Interviewer: The target is the bacterial regulatory protein RecX.

Its sequence is: MDSDAKPGRKGRPPLGPGELDAMALRYVERYATSEEKLARYLRRKLRERGWDGEDAPPVAALVQRLAGLRYVDDRQFAEARTRSLARRGYGRRRIGQALAADGIAPQLREDAAADLDEMESALALARRRRLGPFAEAESGPEKRRKDLGILLRAGHGMDVARRVANAATVEELEIEA

The starting minibinder is: SLNDLPPEEFLARARQILRERPRFEEGFKRFLRSNGLDIPYEKLDDEEFYGYFRYLYNNYGPELE

The predicted pose of the binder on its target:
Amino acid sequence: MDSDAKPGRKGRPPLGPGELDAMALRYVERYATSEEKLARYLRRKLRERGWDGEDAPPVAALVQRLAGLRYVDDRQFAEARTRSLARRGYGRRRIGQALAADGIAPQLREDAAADLDEMESALALARRRRLGPFAEAESGPEKRRKDLGILLRAGHGMDVARRVANAATVEELEIEA
Amino acid sequence: SLNDLPPEEFLARARQILRERPRFEEGFKRFLRSNGLDIPYEKLDDEEFYGYFRYLYNNYGPELE
Repeated sequence: MDSDAKPGRKGRPPLGPGELDAMALRYVERYATSEEKLARYLRRKLRERGWDGEDAPPVAALVQRLAGLRYVDDRQFAEARTRSLARRGYGRRRIGQALAADGIAPQLREDAAADLDEMESALALARRRRLGPFAEAESGPEKRRKDLGILLRAGHGMDVARRVANAATVEELEIEA
Repeated sequence: SLNDLPPEEFLARARQILRERPRFEEGFKRFLRSNGLDIPYEKLDDEEFYGYFRYLYNNYGPELE
């Protein structure tokens, strides 16, 4: 009967169930996280340290238990992450890609995006990068093309990106307010 | 996928697609014209090209393949 050999590394004993639990709790106390990000962290630590439990390491059950206790909440994570990325000037496409990479389910990504003010996010980017109405001088065709490219790269839709890149003033963009 | 590549690799791969895939090239030219970007795509600098091609790829890629 083959046993699962536990790799000894750097003189530290393998992780046991108690230390795995403590490690997960320290992580969620210190970092905003999704269920999938927590699971990836725990799997990485198990690869680095090895596992000393009688059964397979219970990563999924541990993550679900912490989610049931509300230490991890994918909806809250998605909402906070969306606000943070929008303040940095990212558009709907880039935010959705980031949430998907964090393991956020499609419905939660749609819910988080529902409250996104795309124009506000695009203007945050434009202010920081001096695009459109925030340009130092009246924009010619070449500057408008560059500005549009930057806005599209950030994940904004074509309509919003064109409106911002071609605007001389912020007032032009507030007609739908 | 192309979206996972670093910018330099994305640009190289995107330009290769335009060279090898005539329908993609015609789609990109049409995309530029329909969005008021009346400039040959060969004259776009890397930043412009990256933004426009990435947008096309993400929104119309399956239709051009």

Designer: Every structure and every effect on binding discussed here is predicted by computation, not measured.

Interviewer: What does Y55M, in the binder's third helix, do?

Designer: Y55M is predicted to bind far more weakly than the starting design. The tyrosine lies against the target's L152, G157 and M158, whereas with methionine the binder cannot be placed reliably, so there are no new contacts to compare. A broad, rigid ring may cover that nonpolar patch in a way a flexible chain cannot. Y55 stays.

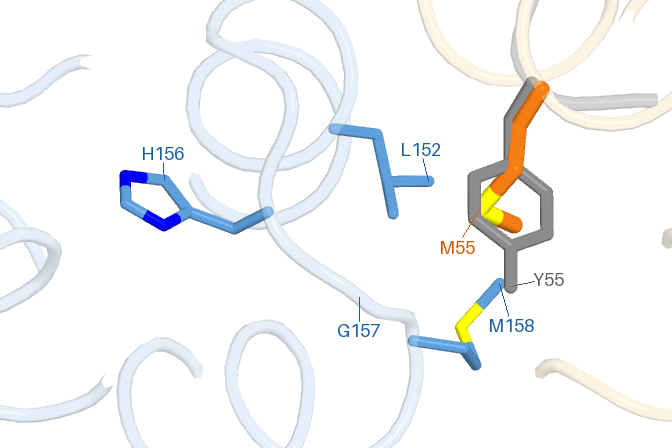
Y55M overlaid on the earlier design's pose, with the old side chain in gray, the new one in orange and target residues L152, H156, G157 and M158 in blue. Throughout, dashed lines are the polar contacts of just the one model drawn; a bond that most other predictions lack is treated as absent in the text.

Interviewer: And Y52F, on the same helix?

Designer: The modelled interaction gets weaker, so the starting design remains the current lead. Phenylalanine still touches the target's R145, L148, G149 and L152, but it lacks the hydroxyl with which tyrosine hydrogen-bonds to the backbone of R145. Losing that bond is the likely cost.

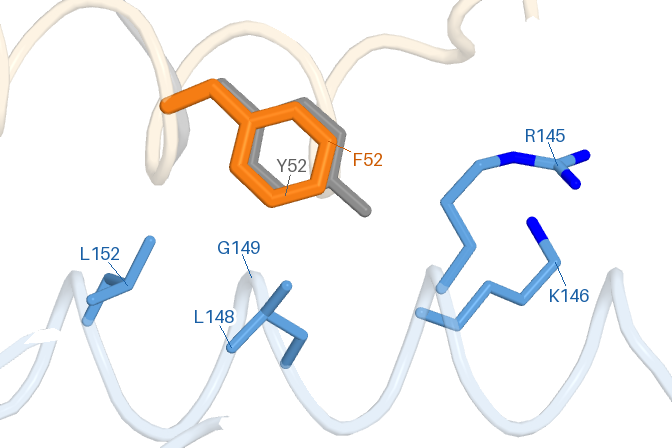
Y52F beside target residues R145, K146, L148, G149 and L152.

Interviewer: What about Y50H, also in the third helix?

Designer: This mutant scores far above the starting design and becomes the current lead. Both rings rest against the target's R153. Elsewhere, the binder's N35 gains a hydrogen bond to target R162, and the binder's R54 meets R153 while coming near the like charge of target R94. A smaller polar ring may let the helix settle better, though the contacts don't fully explain so large a gain.

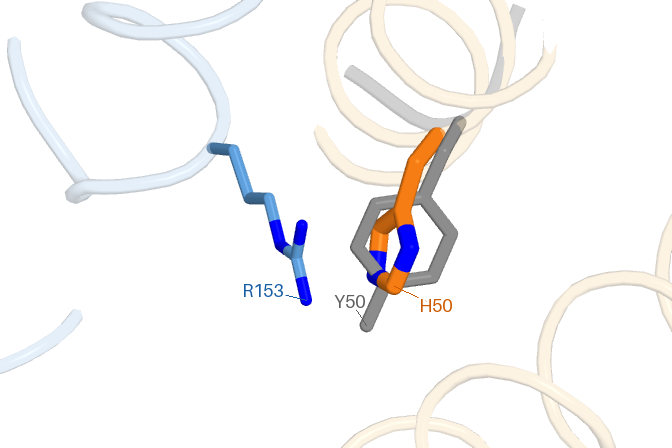
Y50H next to the target's R153.

Interviewer: Further along that helix, how does N58Y fare?

Designer: N58Y is predicted to be harmful and is dropped. Tyrosine touches the target's R93, as asparagine does. The binder's R54 also no longer sits close to target R94, which should if anything ease repulsion, so the contacts don't account for the result.

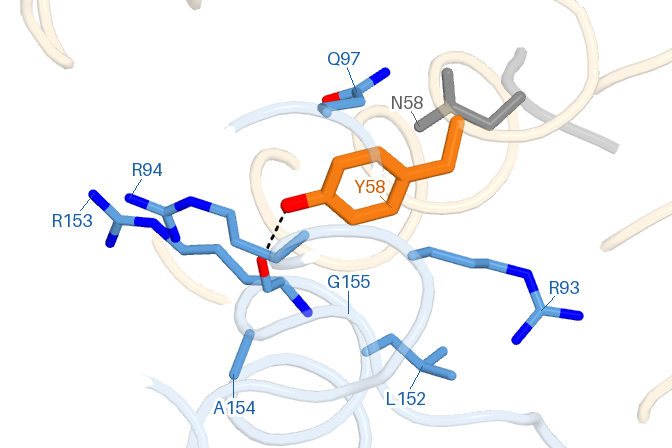
N58Y among target residues including R93, R94, Q97 and R153.

Interviewer: What happens with R54Y, one helical turn back?

Designer: The modelled interaction gets stronger, and R54Y joins Y50H in the current lead. The arginine touches the target's R94 and R153, putting a positive charge into an already positive area. Tyrosine instead lies along target R93, R94 and Q97 and hydrogen-bonds to Q97. The binder's H50 also gains a hydrogen bond to R153, while its N35 and L37 lose touch with target M158 and R145, respectively. The benefit plausibly comes from trading repulsion for a neutral ring that can lie flat against arginines.

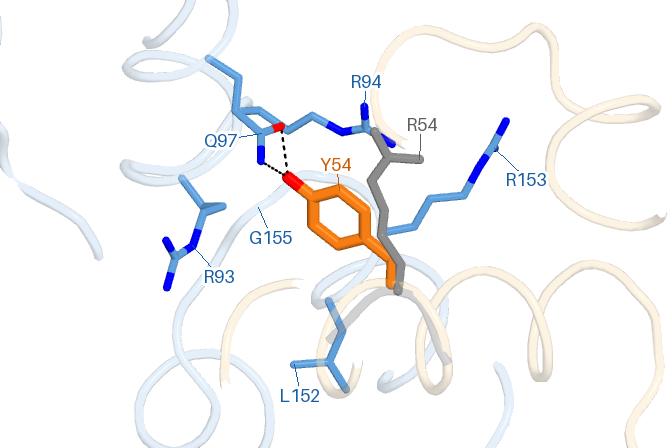
R54Y with target residues including R93, R94, Q97 and R153.

Interviewer: How does N58A compare with that design?

Designer: It scores below the current lead, so asparagine stays. In this lead, the binder's N58 makes a backbone hydrogen bond to target R93 and a side-chain one to target Q97. Alanine still touches R93 but forms neither bond. This mutant alone doesn't establish that those losses cause the drop.

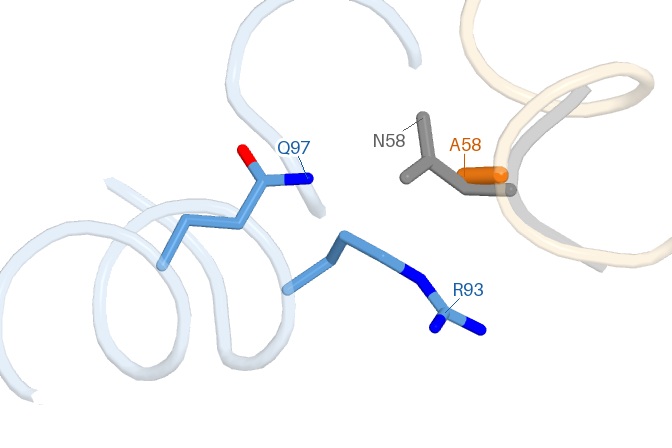
N58A beside the target's R93 and Q97.

Interviewer: Returning to binder position 52, what does Y52V do?

Designer: Y52V is predicted to be very harmful and is not kept. Tyrosine spans the target's R145, L148, G149 and L152 and bonds to the R145 backbone, while the short valine only grazes L152. The binder's N35 regains contact with target M158, but its N3 leaves target Q97 and its H50 loses the bond to target R153. Together with the milder loss from phenylalanine, this suggests that both the ring and the hydroxyl contribute.

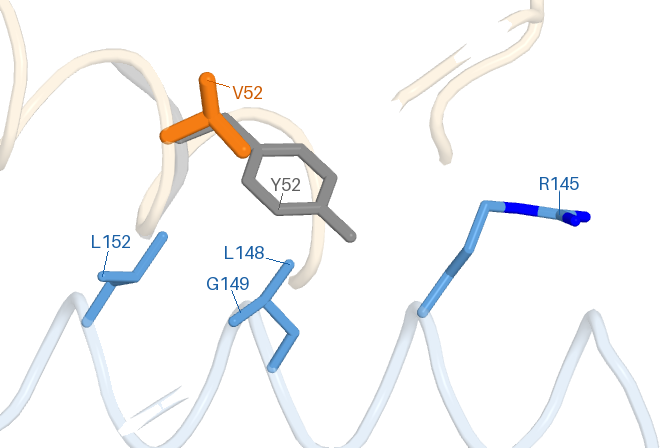
Y52V with target residues R145, L148, G149 and L152.

Interviewer: What about N35Q/L56F, in the binder's second and third helices?

Designer: The pair is predicted to bind more tightly, and both substitutions enter the current lead. The binder's N35 reaches target R162 through a backbone hydrogen bond. The longer glutamine bonds to R162 with its side chain and also leans on target M158. Neither leucine nor phenylalanine at binder position 56 has a lasting contact with the target, and the binder's L37 shifts from target L148 to R145. Glutamine's reach may help, but so might an effect of phenylalanine within the binder, and neither can be credited separately.

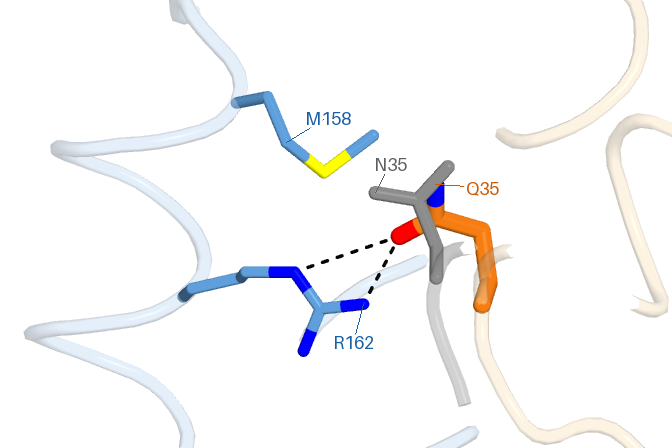
N35Q beside the target's M158 and R162.

Interviewer: And L37Q, in the loop after the second helix?

Designer: L37Q is predicted to be harmless but no improvement, so leucine stays. Either side chain rests against the target's R145, which suggests that this contact doesn't need a strictly hydrophobic residue.

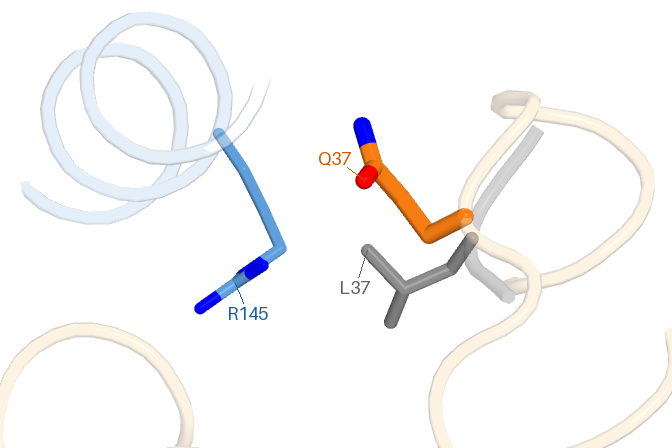
L37Q next to the target's R145.

Interviewer: What comes of E48D/H50W, both in the third helix?

Designer: The modelled interaction gets much weaker, and the pair is discarded. The binder's E48 forms a salt bridge with target R145 and touches K146, while the shorter aspartate bridges to K146 instead. Tryptophan stays against target R153 but loses histidine's hydrogen bond. The binder's E47 also parts from target I150, although its N58 gains a backbone bond to target R93. The shortened acid, the bulky ring or both could be responsible.

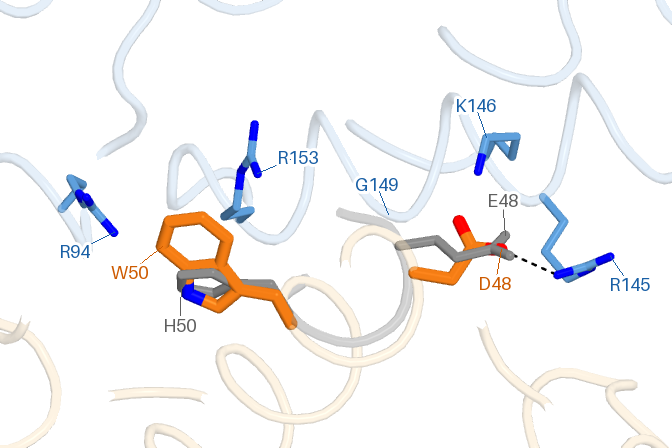
E48D/H50W with target residues R94, R145, K146, G149 and R153.

Interviewer: How does Q35E/H50D do?

Designer: It scores about level with the current lead, which stays unchanged. At binder position 35, glutamate keeps the contact with target M158 and engages R162 through a salt bridge and a backbone hydrogen bond. At position 50, aspartate replaces the hydrogen bond to target R153 with a salt bridge. The binder's L37 moves from target R145 to L148, and its E48 and Y54 settle against target R145 and R153, respectively. The new charge pairs may only repay the cost of pulling charged groups out of water, or the two substitutions may offset each other.

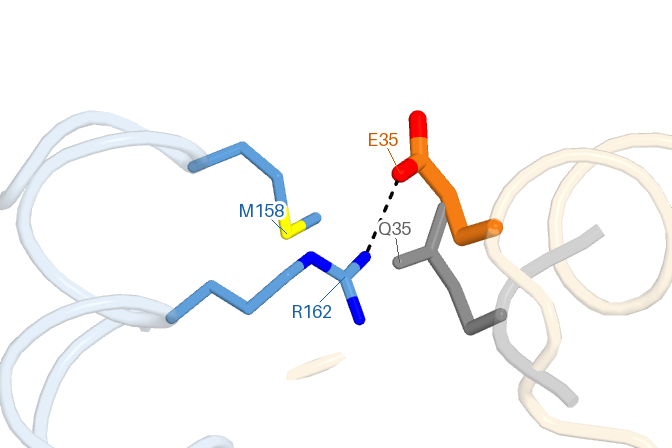
Q35E beside the target's M158 and R162.

Interviewer: What does N58W do?

Designer: Predicted binding is essentially unchanged, and N58W isn't adopted. Tryptophan gives up asparagine's hydrogen bond to target Q97 but lies against both R93 and Q97. The binder's Y55 picks up R93, while its N3 loses Q97. These changes may balance, though they don't explain why tryptophan is tolerated here when tyrosine is not in an earlier lead.

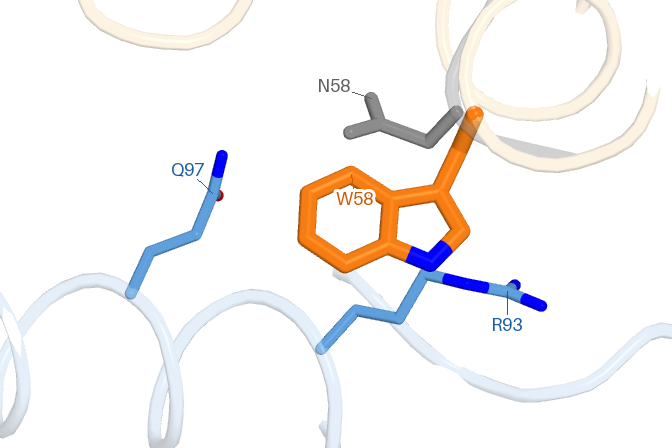
N58W with the target's R93 and Q97.

Interviewer: And S34E, in the binder's second helix?

Designer: S34E is predicted to be neutral, so serine is retained. Neither residue keeps up any contact with the target, and the added negative charge presumably has no partner within reach.

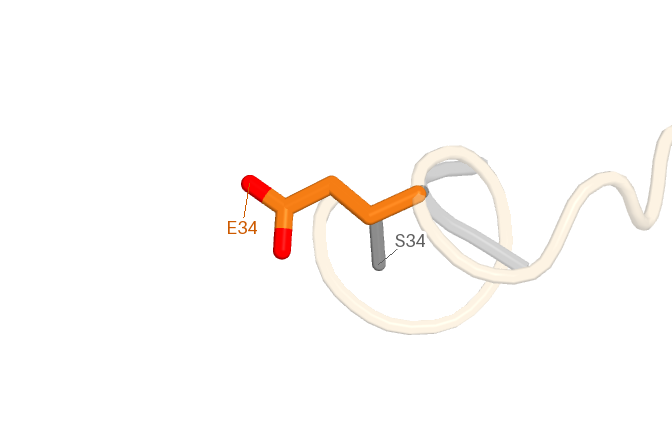
S34E, with no target residue near enough to be drawn.

Interviewer: How about L37I/N58S?

Designer: The modelled interaction is about as strong as before, and the current lead stands. Isoleucine touches target R145 just as leucine does. Serine stays against target R93 but lacks asparagine's hydrogen bond to Q97. As with tryptophan, that bond seems dispensable in this lead, so it is an incomplete explanation for the alanine result.

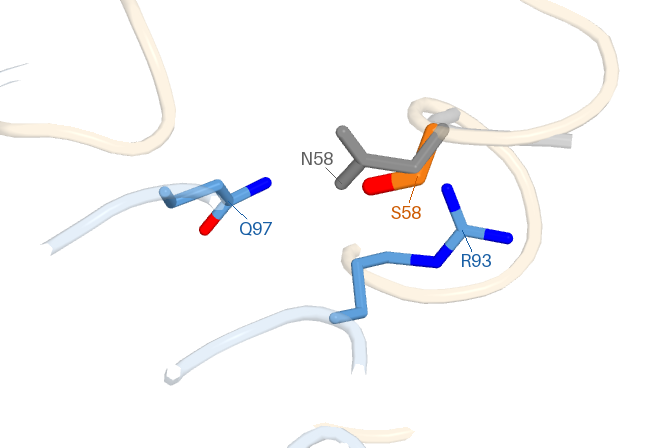
N58S beside the target's R93 and Q97.

Interviewer: What does L37M change?

Designer: This mutant scores about the same as the current lead and is not taken forward. Methionine preserves leucine's contact with target R145, as glutamine and isoleucine do, which points to a tolerant loop position.

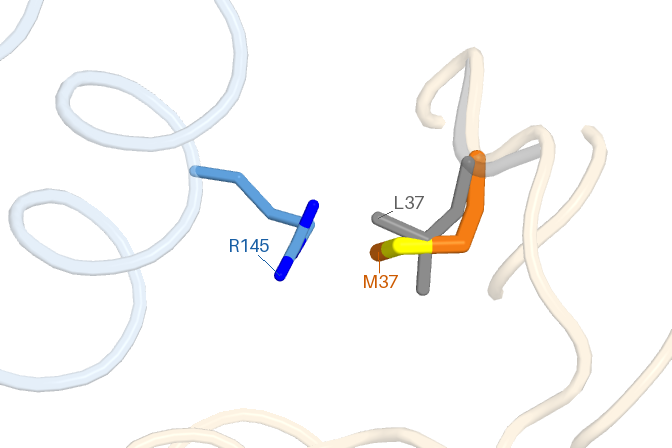
L37M next to the target's R145.

Interviewer: Which design comes out best overall?

Designer: The one carrying N35Q/Y50H/R54Y/L56F. It is predicted to bind far more tightly than the starting design, and its interface is modelled with confidence.

Its sequence is: SLNDLPPEEFLARARQILRERPRFEEGFKRFLRSQGLDIPYEKLDDEEFHGYFYYFYNNYGPELE

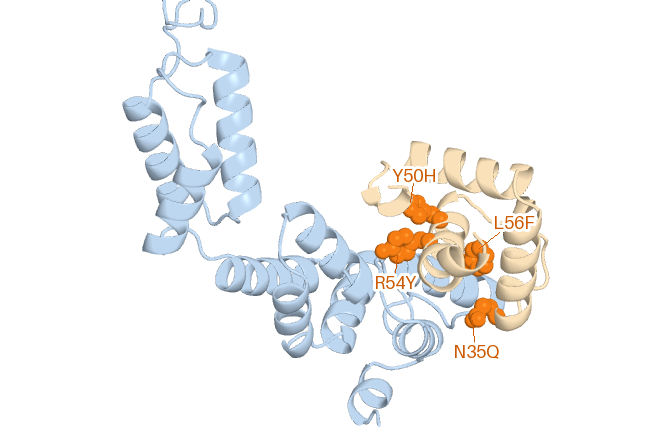
The whole final complex, with the target in pale blue, the binder in pale orange and the side chains that differ from the start as orange spheres.

Interviewer: So what does this target want from a binder?

Designer: The predictions favor a helix that presents tyrosines to the target's nonpolar patch, with polar or acidic groups facing the surrounding positive charges. The binder's Y52 covers target L148, G149 and L152 and bonds to the R145 backbone, while its Y55 covers target L152 and M158. At binder position 54, they favor neutral tyrosine against target R93, R94 and Q97, and at position 50, a compact polar residue such as histidine against target R153.

Around that core, the binder's D45, E47 and E48 pair with target K146, R129 and R145, respectively. Its F31 and Q35 meet target M158, and Q35 also bonds to R162, though no mutant isolates any of these contributions. Binder positions 34 and 37 accept the substitutions tried, and at position 58 nothing tried scores above asparagine.

The predictions argue against losing the rings at binder positions 52 and 55 or the hydroxyl at 52, placing arginine at 54, and combining a shorter acid at 48 with a bulky ring at 50. They also show no gain from the extra acids tried, even against so positive a surface.